Q: What surface of the target does this binder cover?

A: The target is an ABC transporter substrate-binding protein from Chromatiales. The 94-residue minibinder lies across strands and loops where hydrophobic side chains sit beside acidic ones. All structures and binding changes here are computed, with no confirmation by measurement.

Q: Here is the target: MNVRMMRMRIAVAMLAIGAVTAAAASHAQEAPERTPEQVIRDASDLTMEAIEGRREELAKDAEALFAIVDEVLLPRWDRQYTGQLVMGRYWREATPEQREEFITALYRKLLGSYGDGILEYEADQLRITGTRGDPAEGRVMVDSEVRLEDGTPVPISYRLRLVDNRWLLYDVVVEGISYVTNYRNQYASEFRAKGVEGVIEELRAELESGDS

And the starting binder: MKKKRKTFLTRIIIILLIFPQGGVNEDDVQKALERLLKRFKKEIDKEVVEEVLKVIEKVEKKAEKKNKSNSKEAKKLFKKVKKLLKKILKEKKK

Predicted starting complex, target first:
Amino acid sequence: MNVRMMRMRIAVAMLAIGAVTAAAASHAQEAPERTPEQVIRDASDLTMEAIEGRREELAKDAEALFAIVDEVLLPRWDRQYTGQLVMGRYWREATPEQREEFITALYRKLLGSYGDGILEYEADQLRITGTRGDPAEGRVMVDSEVRLEDGTPVPISYRLRLVDNRWLLYDVVVEGISYVTNYRNQYASEFRAKGVEGVIEELRAELESGDS
Amino acid sequence: MKKKRKTFLTRIIIILLIFPQGGVNEDDVQKALERLLKRFKKEIDKEVVEEVLKVIEKVEKKAEKKNKSNSKEAKKLFKKVKKLLKKILKEKKK
């Protein structure tokens, strides 16, 4: 038994004392590092921090703005689940590549439509008003009010689900109207008429023309 | 009163602009409008309804220019909205 093993046994003994108290705590399910409300507030604060002092620059550079939004949103967004919900029954007819292309194209279309609104946004416009649902079921809705320039409070809610012990966004609800439900209904008829590839081609063409 | 009228107009316009395409669930739009109408009932009169109808007309024209398929779905949605607004005005006259 050498000195290295003696140090390891002393360290193990100190860890065993801590492990007795931690073992009692470690038998309970660990809570996610961020709550659902914190996920939403973090996204708002990080976006604000990234655009602060750069609004004039970013107004002239859509790619730079999209990169900022990607960096904030992609780690917090359940893209695959959103795509599954929007595509509905047509999800199974799509390849993994088509699924990813569809949700990416739809996302880019939305960013192109609302980019100016992102640049005008201030973090103090967001007021989280509560959370609904049972976190133990792994699905909740965070409620907020977003105050516009004219002082109008607009109700916006966010649906999150627990994935690998992290709360991930999968839907936004504005005035009680779900983006996921709206796009599912819209694209159901398009998928039926054109197929999955036909819809993707139309979305791709819209992005190239800048008519989004 | 003027502030609450502006708030109602802004919020109903947001619904119309965010969901201008076909595929909006008619029940979801109706529920959203009913919530707003219930909350802002005192602020809704003929003048307010006329302003909402002007916004609807502009949205329909933009949809028509972009895509005839979207224009057709938008017209269906807005016909239901117009009916609801007219029903509210009729109820207020009693």
């Amino acid at each position: 038994m050498n000195v290295r093993m003696m140090r390891m046994r002393i360290a193990v003994a100190m860890l065993a004392i801590g492990a007795v108290t931690a073992a009692a705590a470690s038998h309970a399910q660990e809570a996610p590092e961020r709550t659902p409300e914190q996920v939403i507030r973090d996204a708002s604060d990080l976006t604000m921090e990234a655009i602060e002092g750069r609004r004039e620059e970013l107004a002239k550079d859509a790619e730079a703005l999209f990169a900022i939004v990607d960096e904030v949103l992609l780690p917090r967004w359940d893209r695959q689940y959103t795509g599954q919900l929007v595509m509905g029954r047509y999800w199974r007819e799509a390849t993994p590549e088509q699924r990813e292309e569809f949700i990416t194209a739809l996302y880019r279309k939305l960013l192109g439509s609302y980019g100016d609104g992102i640049l005008e946004y201030e973090a103090d416009q967001l007021r989280i008003t509560g959370t609904r649902g049972d976190p133990a079921e792994g699905r909740v809705m965070v409620d907020s009010e977003v105050r516009l320039e004219d002082g109008t409070p607009v109700p916006i809610s966010y649906r999150l689900r627990l994935v690998d012990n992290r709360w991930l966004l999968y839907d936004v609800v504005v005035e009680g109207i779900s983006y996921v439900t709206n796009y599912r209904n819209q694209y159901a008829s398009e998928f039926r008429a054109k197929g999955v590839e036909g819809v993707i081609e139309e979305l791709r063409a819209e992005l190239e023309s800048g008519d989004s | 009163m003027k502030k609450k009228r502006k708030t109602f107009l802004t919020r109903i316009i947001i619904i119309l602009l965010i969901f201008p395409q076909g595929g909006v669930n008619e029940d979801d739009v109706q529920k959203a409008l009913e919530r707003l109408l219930k909350r802002f009932k005192k602020e809704i009169d003929k003048e307010v309804v006329e302003e909402v109808l002007k916004v609807i007309e502009k949205v329909e024209k933009k949809a028509e220019k972009k895509n005839k398929s979207n224009s057709k779905e938008a017209k269906k949605l807005f016909k239901k909205v117009k009916k609801l607004l007219k029903k509210i005005l009729k109820e207020k006259k009693k």

What does R11F+I14V do in the binder's first helix?

A: R11 lies against target T152 and P155 and forms a salt bridge with E175; I14 meets target V154. Predicted affinity is much lower. No reliable pose emerges, perhaps because both the charge pair and some hydrophobic bulk are lost.

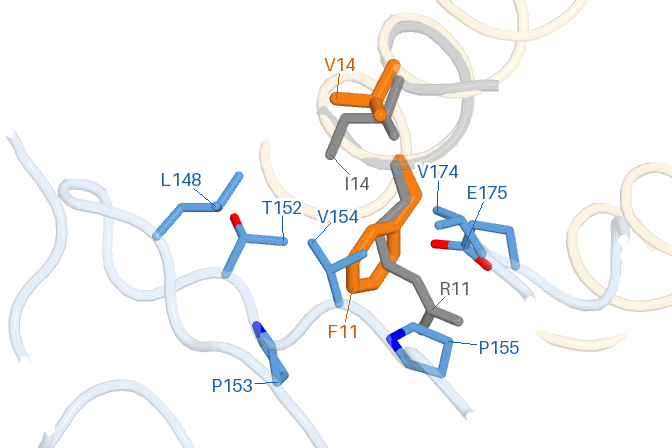
R11F+I14V overlaid on the earlier pose near target V154 and E175, with old side chains gray, new ones orange and target residues blue. Only one of the repeated predictions is pictured each time, with dashes for its possible hydrogen bonds; only those that persist from model to model count as bonds in the text.

Q: How about I18M+G22A+N25M?

A: I18 rests on target V174, while loop residues G22 and N25 graze target Q186 and N185, respectively. The candidate is predicted to be neutral. M18 adds target Y179, A22 makes only glancing contacts and M25 holds none, so little seems gained overall.

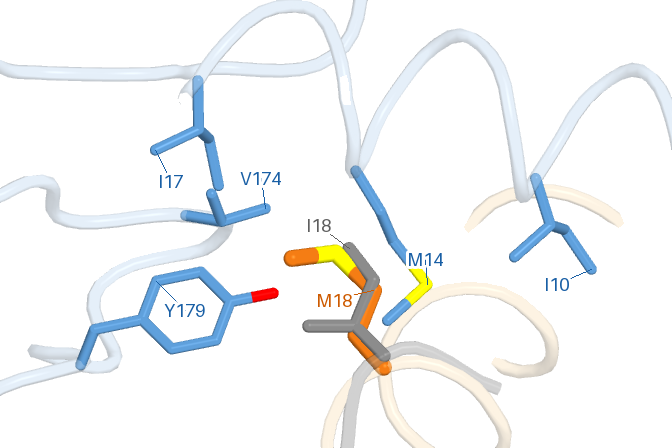
I18M near target V174 and Y179, with the old binder overlaid on the new pose.

Q: And R11F+G23S+R35Q?

A: R11 pairs with target E175, whose backbone accepts a hydrogen bond from R35 in the binder's second helix. G23 brushes target N182, N185 and Q186. The modelled interaction gets much weaker. The binder cannot be placed reliably, plausibly because both links to E175 are disturbed.

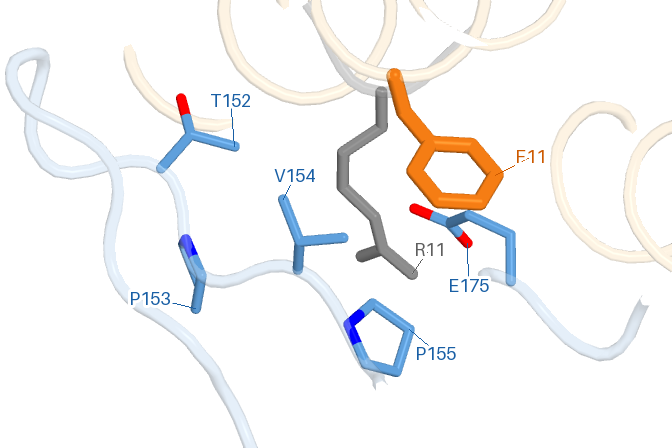
R11F overlaid on the earlier pose near target P155 and E175.

Q: What happens with I18M+K58E?

A: I18 touches target V174; K58, in the third helix, has no lasting partner. Predicted affinity is essentially unchanged. The binder shifts and M18 also reaches target I177 and Y179, suggesting that methionine is tolerated here.

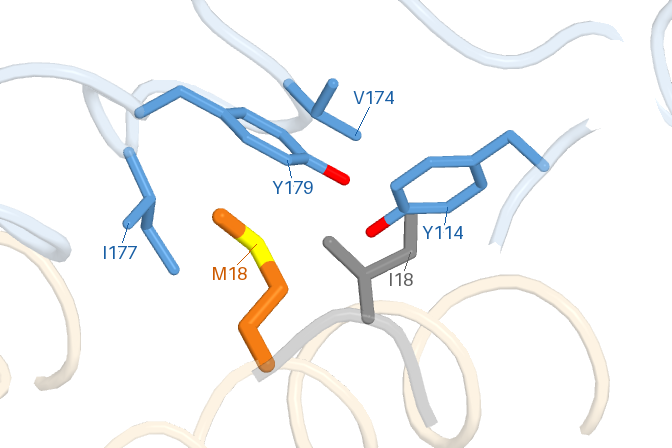
I18M among target V174, I177 and Y179.

Q: What about F19Y+G23S+R35F?

A: First-helix F19 nestles against target I177, Y179 and N182, G23 skims the surface nearby, and R35 bonds to target E175's backbone. This is predicted to impair binding severely. No dependable pose remains. Phenylalanine cannot replace arginine's hydrogen bond, though any of these substitutions could contribute.

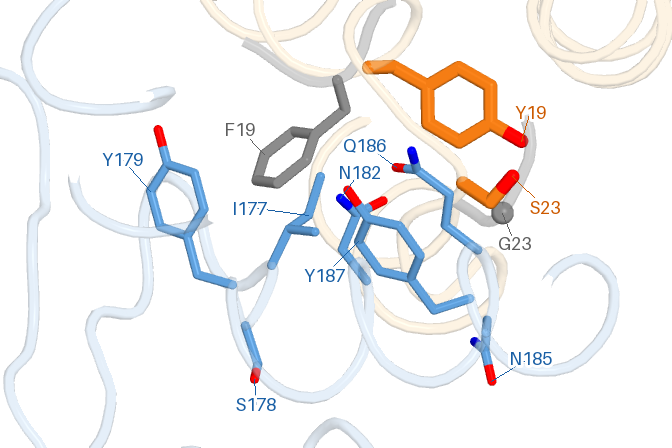
F19Y+G23S overlaid on the earlier pose near target Y179, N182 and Q186.

Q: How does I18V+V24A+R35W fare?

A: I18 contacts target V174, loop residue V24 grazes target N182, and R35 supplies its hydrogen bond. The candidate is expected to be a far weaker binder. Its placement is uncertain; trimming hydrophobic side chains while replacing R35 may remove too much support.

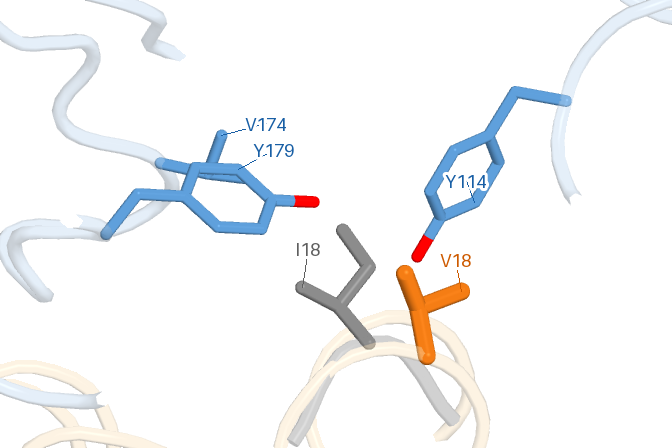
I18V overlaid on the earlier pose near target V174 and Y179.

Q: And F19V+D28F+K66L?

A: F19 sits on the target patch around Y179. Second-helix D28 lightly touches target I177 and T181, and third-helix K66 brushes target D211 and S212. Predicted affinity is lower. In a shifted pose, F28 leans on T181 while V19 and L66 lack stable contacts. The new ring may not compensate for the lost one.

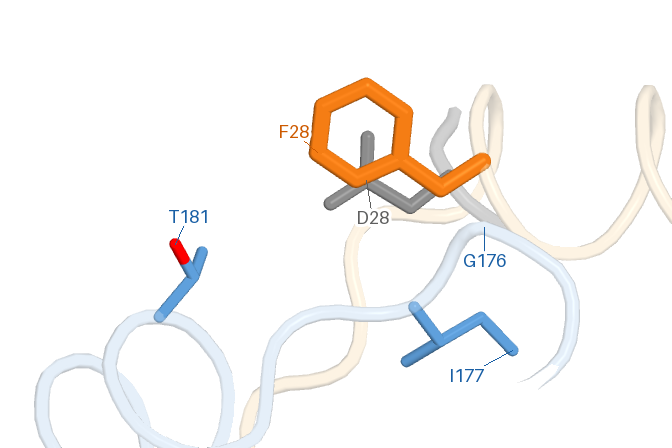
D28F beside target I177 and T181.

Q: What does F19L+L36K+N67S do?

A: F19 occupies that same patch, second-helix L36 just reaches target E175, and loop residue N67 has no regular partner. The combination is predicted to be strongly deleterious. No trustworthy pose results; lost aromatic packing or a destabilized binder helix might be responsible.

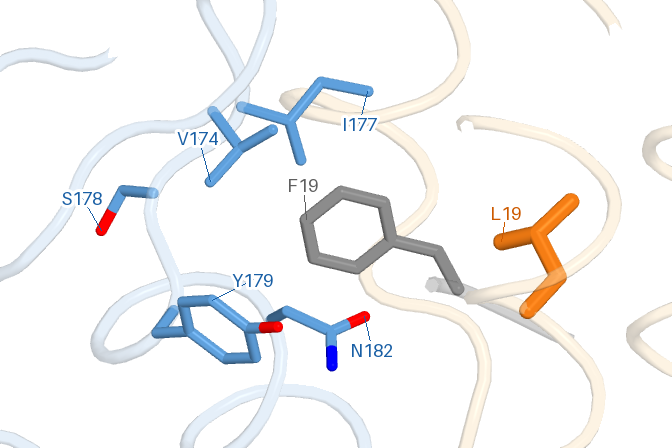
F19L overlaid on the earlier pose near target I177, Y179 and N182.

Q: What about R11A+I18L?

A: R11 makes the salt bridge to target E175, and I18 meets target V174. The modelled interaction gets far weaker. There is no convincing pose, and since alanine, like phenylalanine, lacks a charge, the missing bridge is again a likely cause.

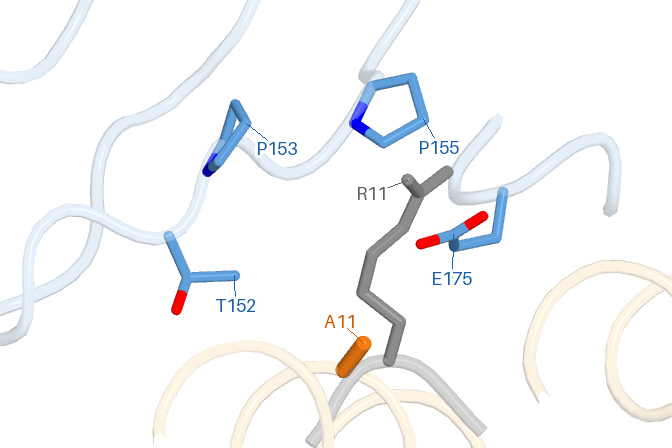
R11A near target T152, P155 and E175.

Q: And G22A+F40Y+E50K?

A: G22 grazes target Q186; F40 and E50, in the second and third helices, make no consistent contact. Predicted affinity is higher, and this candidate becomes the current lead. A22 settles against target Y179 and Y183, and binder G23 gains a backbone hydrogen bond to Q186. Y40 and K50 stay unengaged. Alanine's methyl group may steady the loop, but its effect is not isolated.

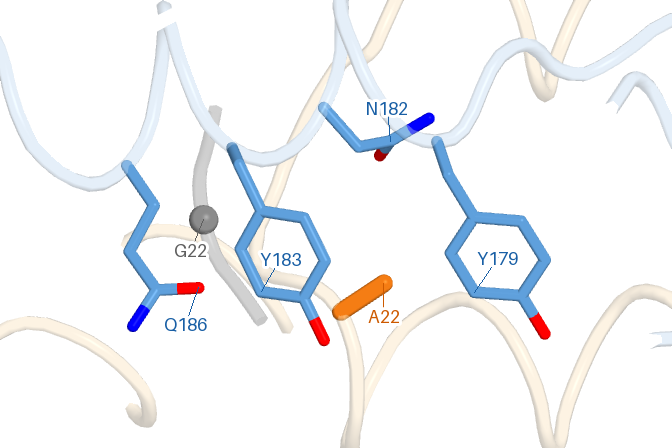
G22A near target Y179 and Y183, with the old binder overlaid on the new pose.

Q: What does K6P+Q21M+G23K do to that lead?

A: First-helix K6 touches target D150, loop residue Q21 rests on target Y114, and G23 bonds to target Q186. These substitutions are predicted to impair binding greatly. The binder moves, and none of the new residues keeps a stable contact. Proline may disrupt the helix, and the loop may need glycine's flexibility.

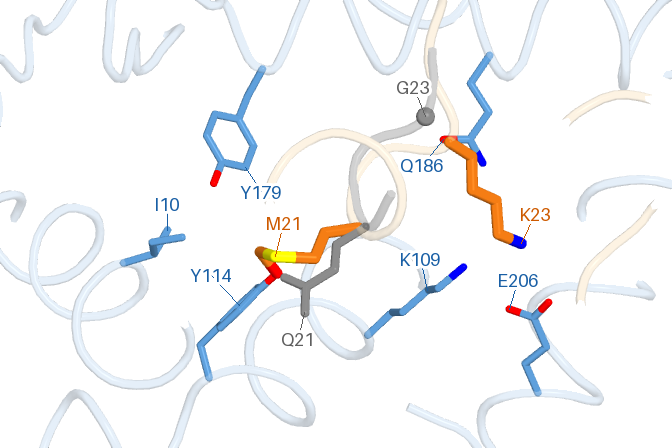
Q21M+G23K near target Y114 and Q186.

Q: How about T7Y+F19I?

A: First-helix T7 only brushes target T152 and P153, and F19 has no lasting contact in the current lead. The pair is predicted to be beneficial and is carried forward. Y7 lies across target G151, T152 and P153 and hydrogen-bonds to G151's backbone, while I19 stays unengaged. Tyrosine's broad ring and hydroxyl probably suit this surface, although other contacts change too. Binder A22 now meets target Q186, binder N25 meets target T181, and binder G23 switches its bond to target N185. Binder I18 leaves target V174.

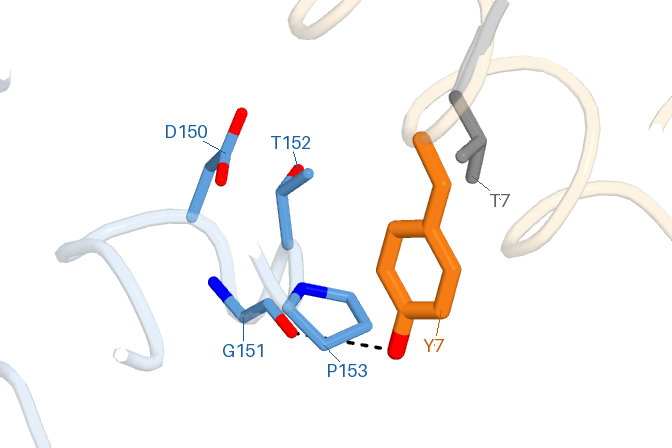
T7Y beside target G151, T152 and P153.

Q: And I18M+Q21K+K58E?

A: I18 now rests on target I177, while Q21 and K58 graze target R9 and N2, respectively. Predicted affinity is about level with the current lead. M18 adds target Y179, K21 skims target Y114, and E58 has no partner. The first helix loses contacts with target M8, R9 and V12, possibly cancelling any gain.

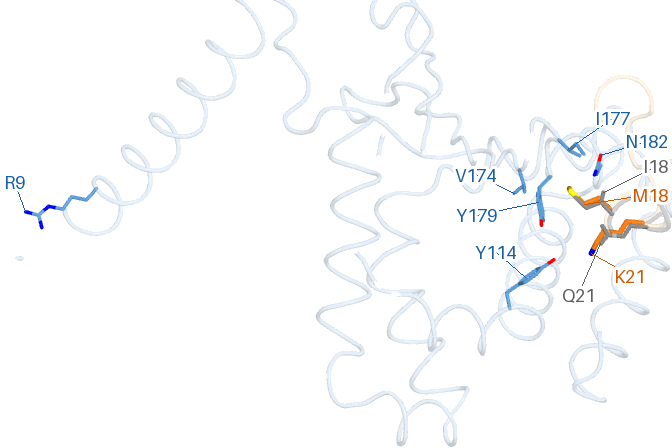
I18M+Q21K near target R9, Y114, I177 and Y179.

Q: What happens with R11M+I13S+D28K?

A: R11 still pairs with target E175, I13 lies on target M8, and D28 on target I177. The candidate is expected to be a much weaker binder. It has no reliable pose. Methionine offers length without charge, and serine sacrifices hydrophobic contact, though the charge reversal at position 28 could also matter.

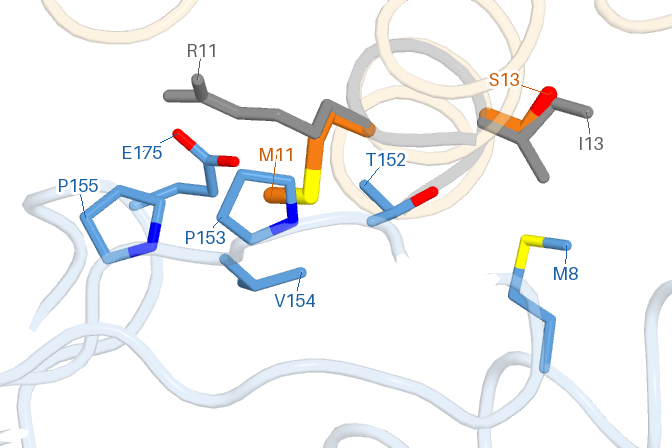
R11M+I13S overlaid on the earlier pose near target M8 and E175.

Q: What about N25M+K58E?

A: N25 touches target T181 and hydrogen-bonds through its backbone to target N182; K58 brushes target N2. The modelled interaction gets weaker. M25 keeps the bond but trades T181 for target N185, and E58 meets target V3. The pose shifts, with the first helix exchanging contacts at target M8, R9 and V12 for M6 and I10. That arrangement may fit less well, but the contacts give no clear explanation.

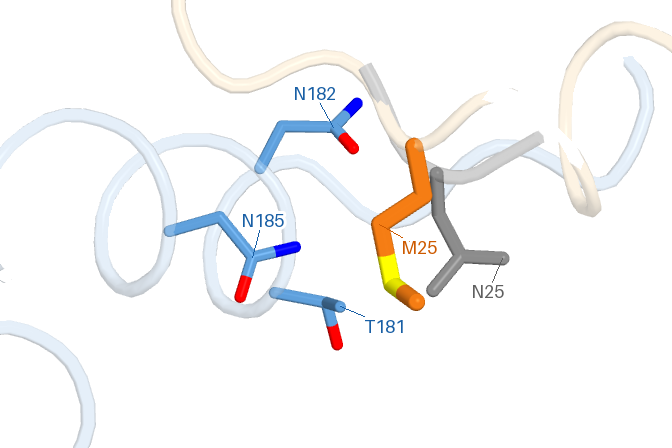
N25M beside target T181, N182 and N185.

Q: Which design is best overall?

A: The one carrying T7Y+F19I+G22A+F40Y+E50K. Its predicted affinity is much higher than the starting binder's, and its interface is modelled with confidence.

Its sequence is: MKKKRKYFLTRIIIILLIIPQAGVNEDDVQKALERLLKRYKKEIDKEVVKEVLKVIEKVEKKAEKKNKSNSKEAKKLFKKVKKLLKKILKEKKK

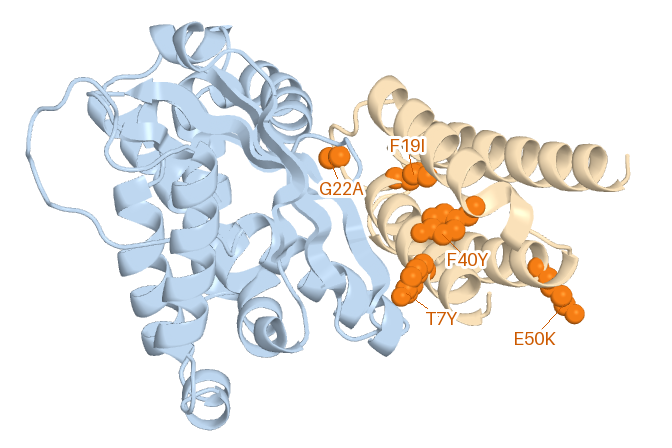
The final complex, with the target pale blue, the binder pale orange and substituted side chains as orange spheres.

Q: What does this target want from a binder?

A: The predictions favor a first helix that matches the mixed surface: K6 and T10 at target D150, tyrosine at 7 along target G151 to P153, and arginine at 11 opposite target E175. Hydrophobic side chains at 13, 14 and 18 cover target M8, V12, V154 and I177, with methionine tolerated at 18.

They also favor small loop residues, alanine at 22 and glycine at 23, near target N185 and Q186, along with asparagine at 25 and arginine at 35 for target E175's backbone. Position 19 seems to depend on context: replacements accompany losses while its ring contacts the target, yet isoleucine is accepted once it does not.

The predictions argue against replacing binder R11, G23 or R35. Every candidate that does so has much lower predicted affinity, although each also carries other substitutions.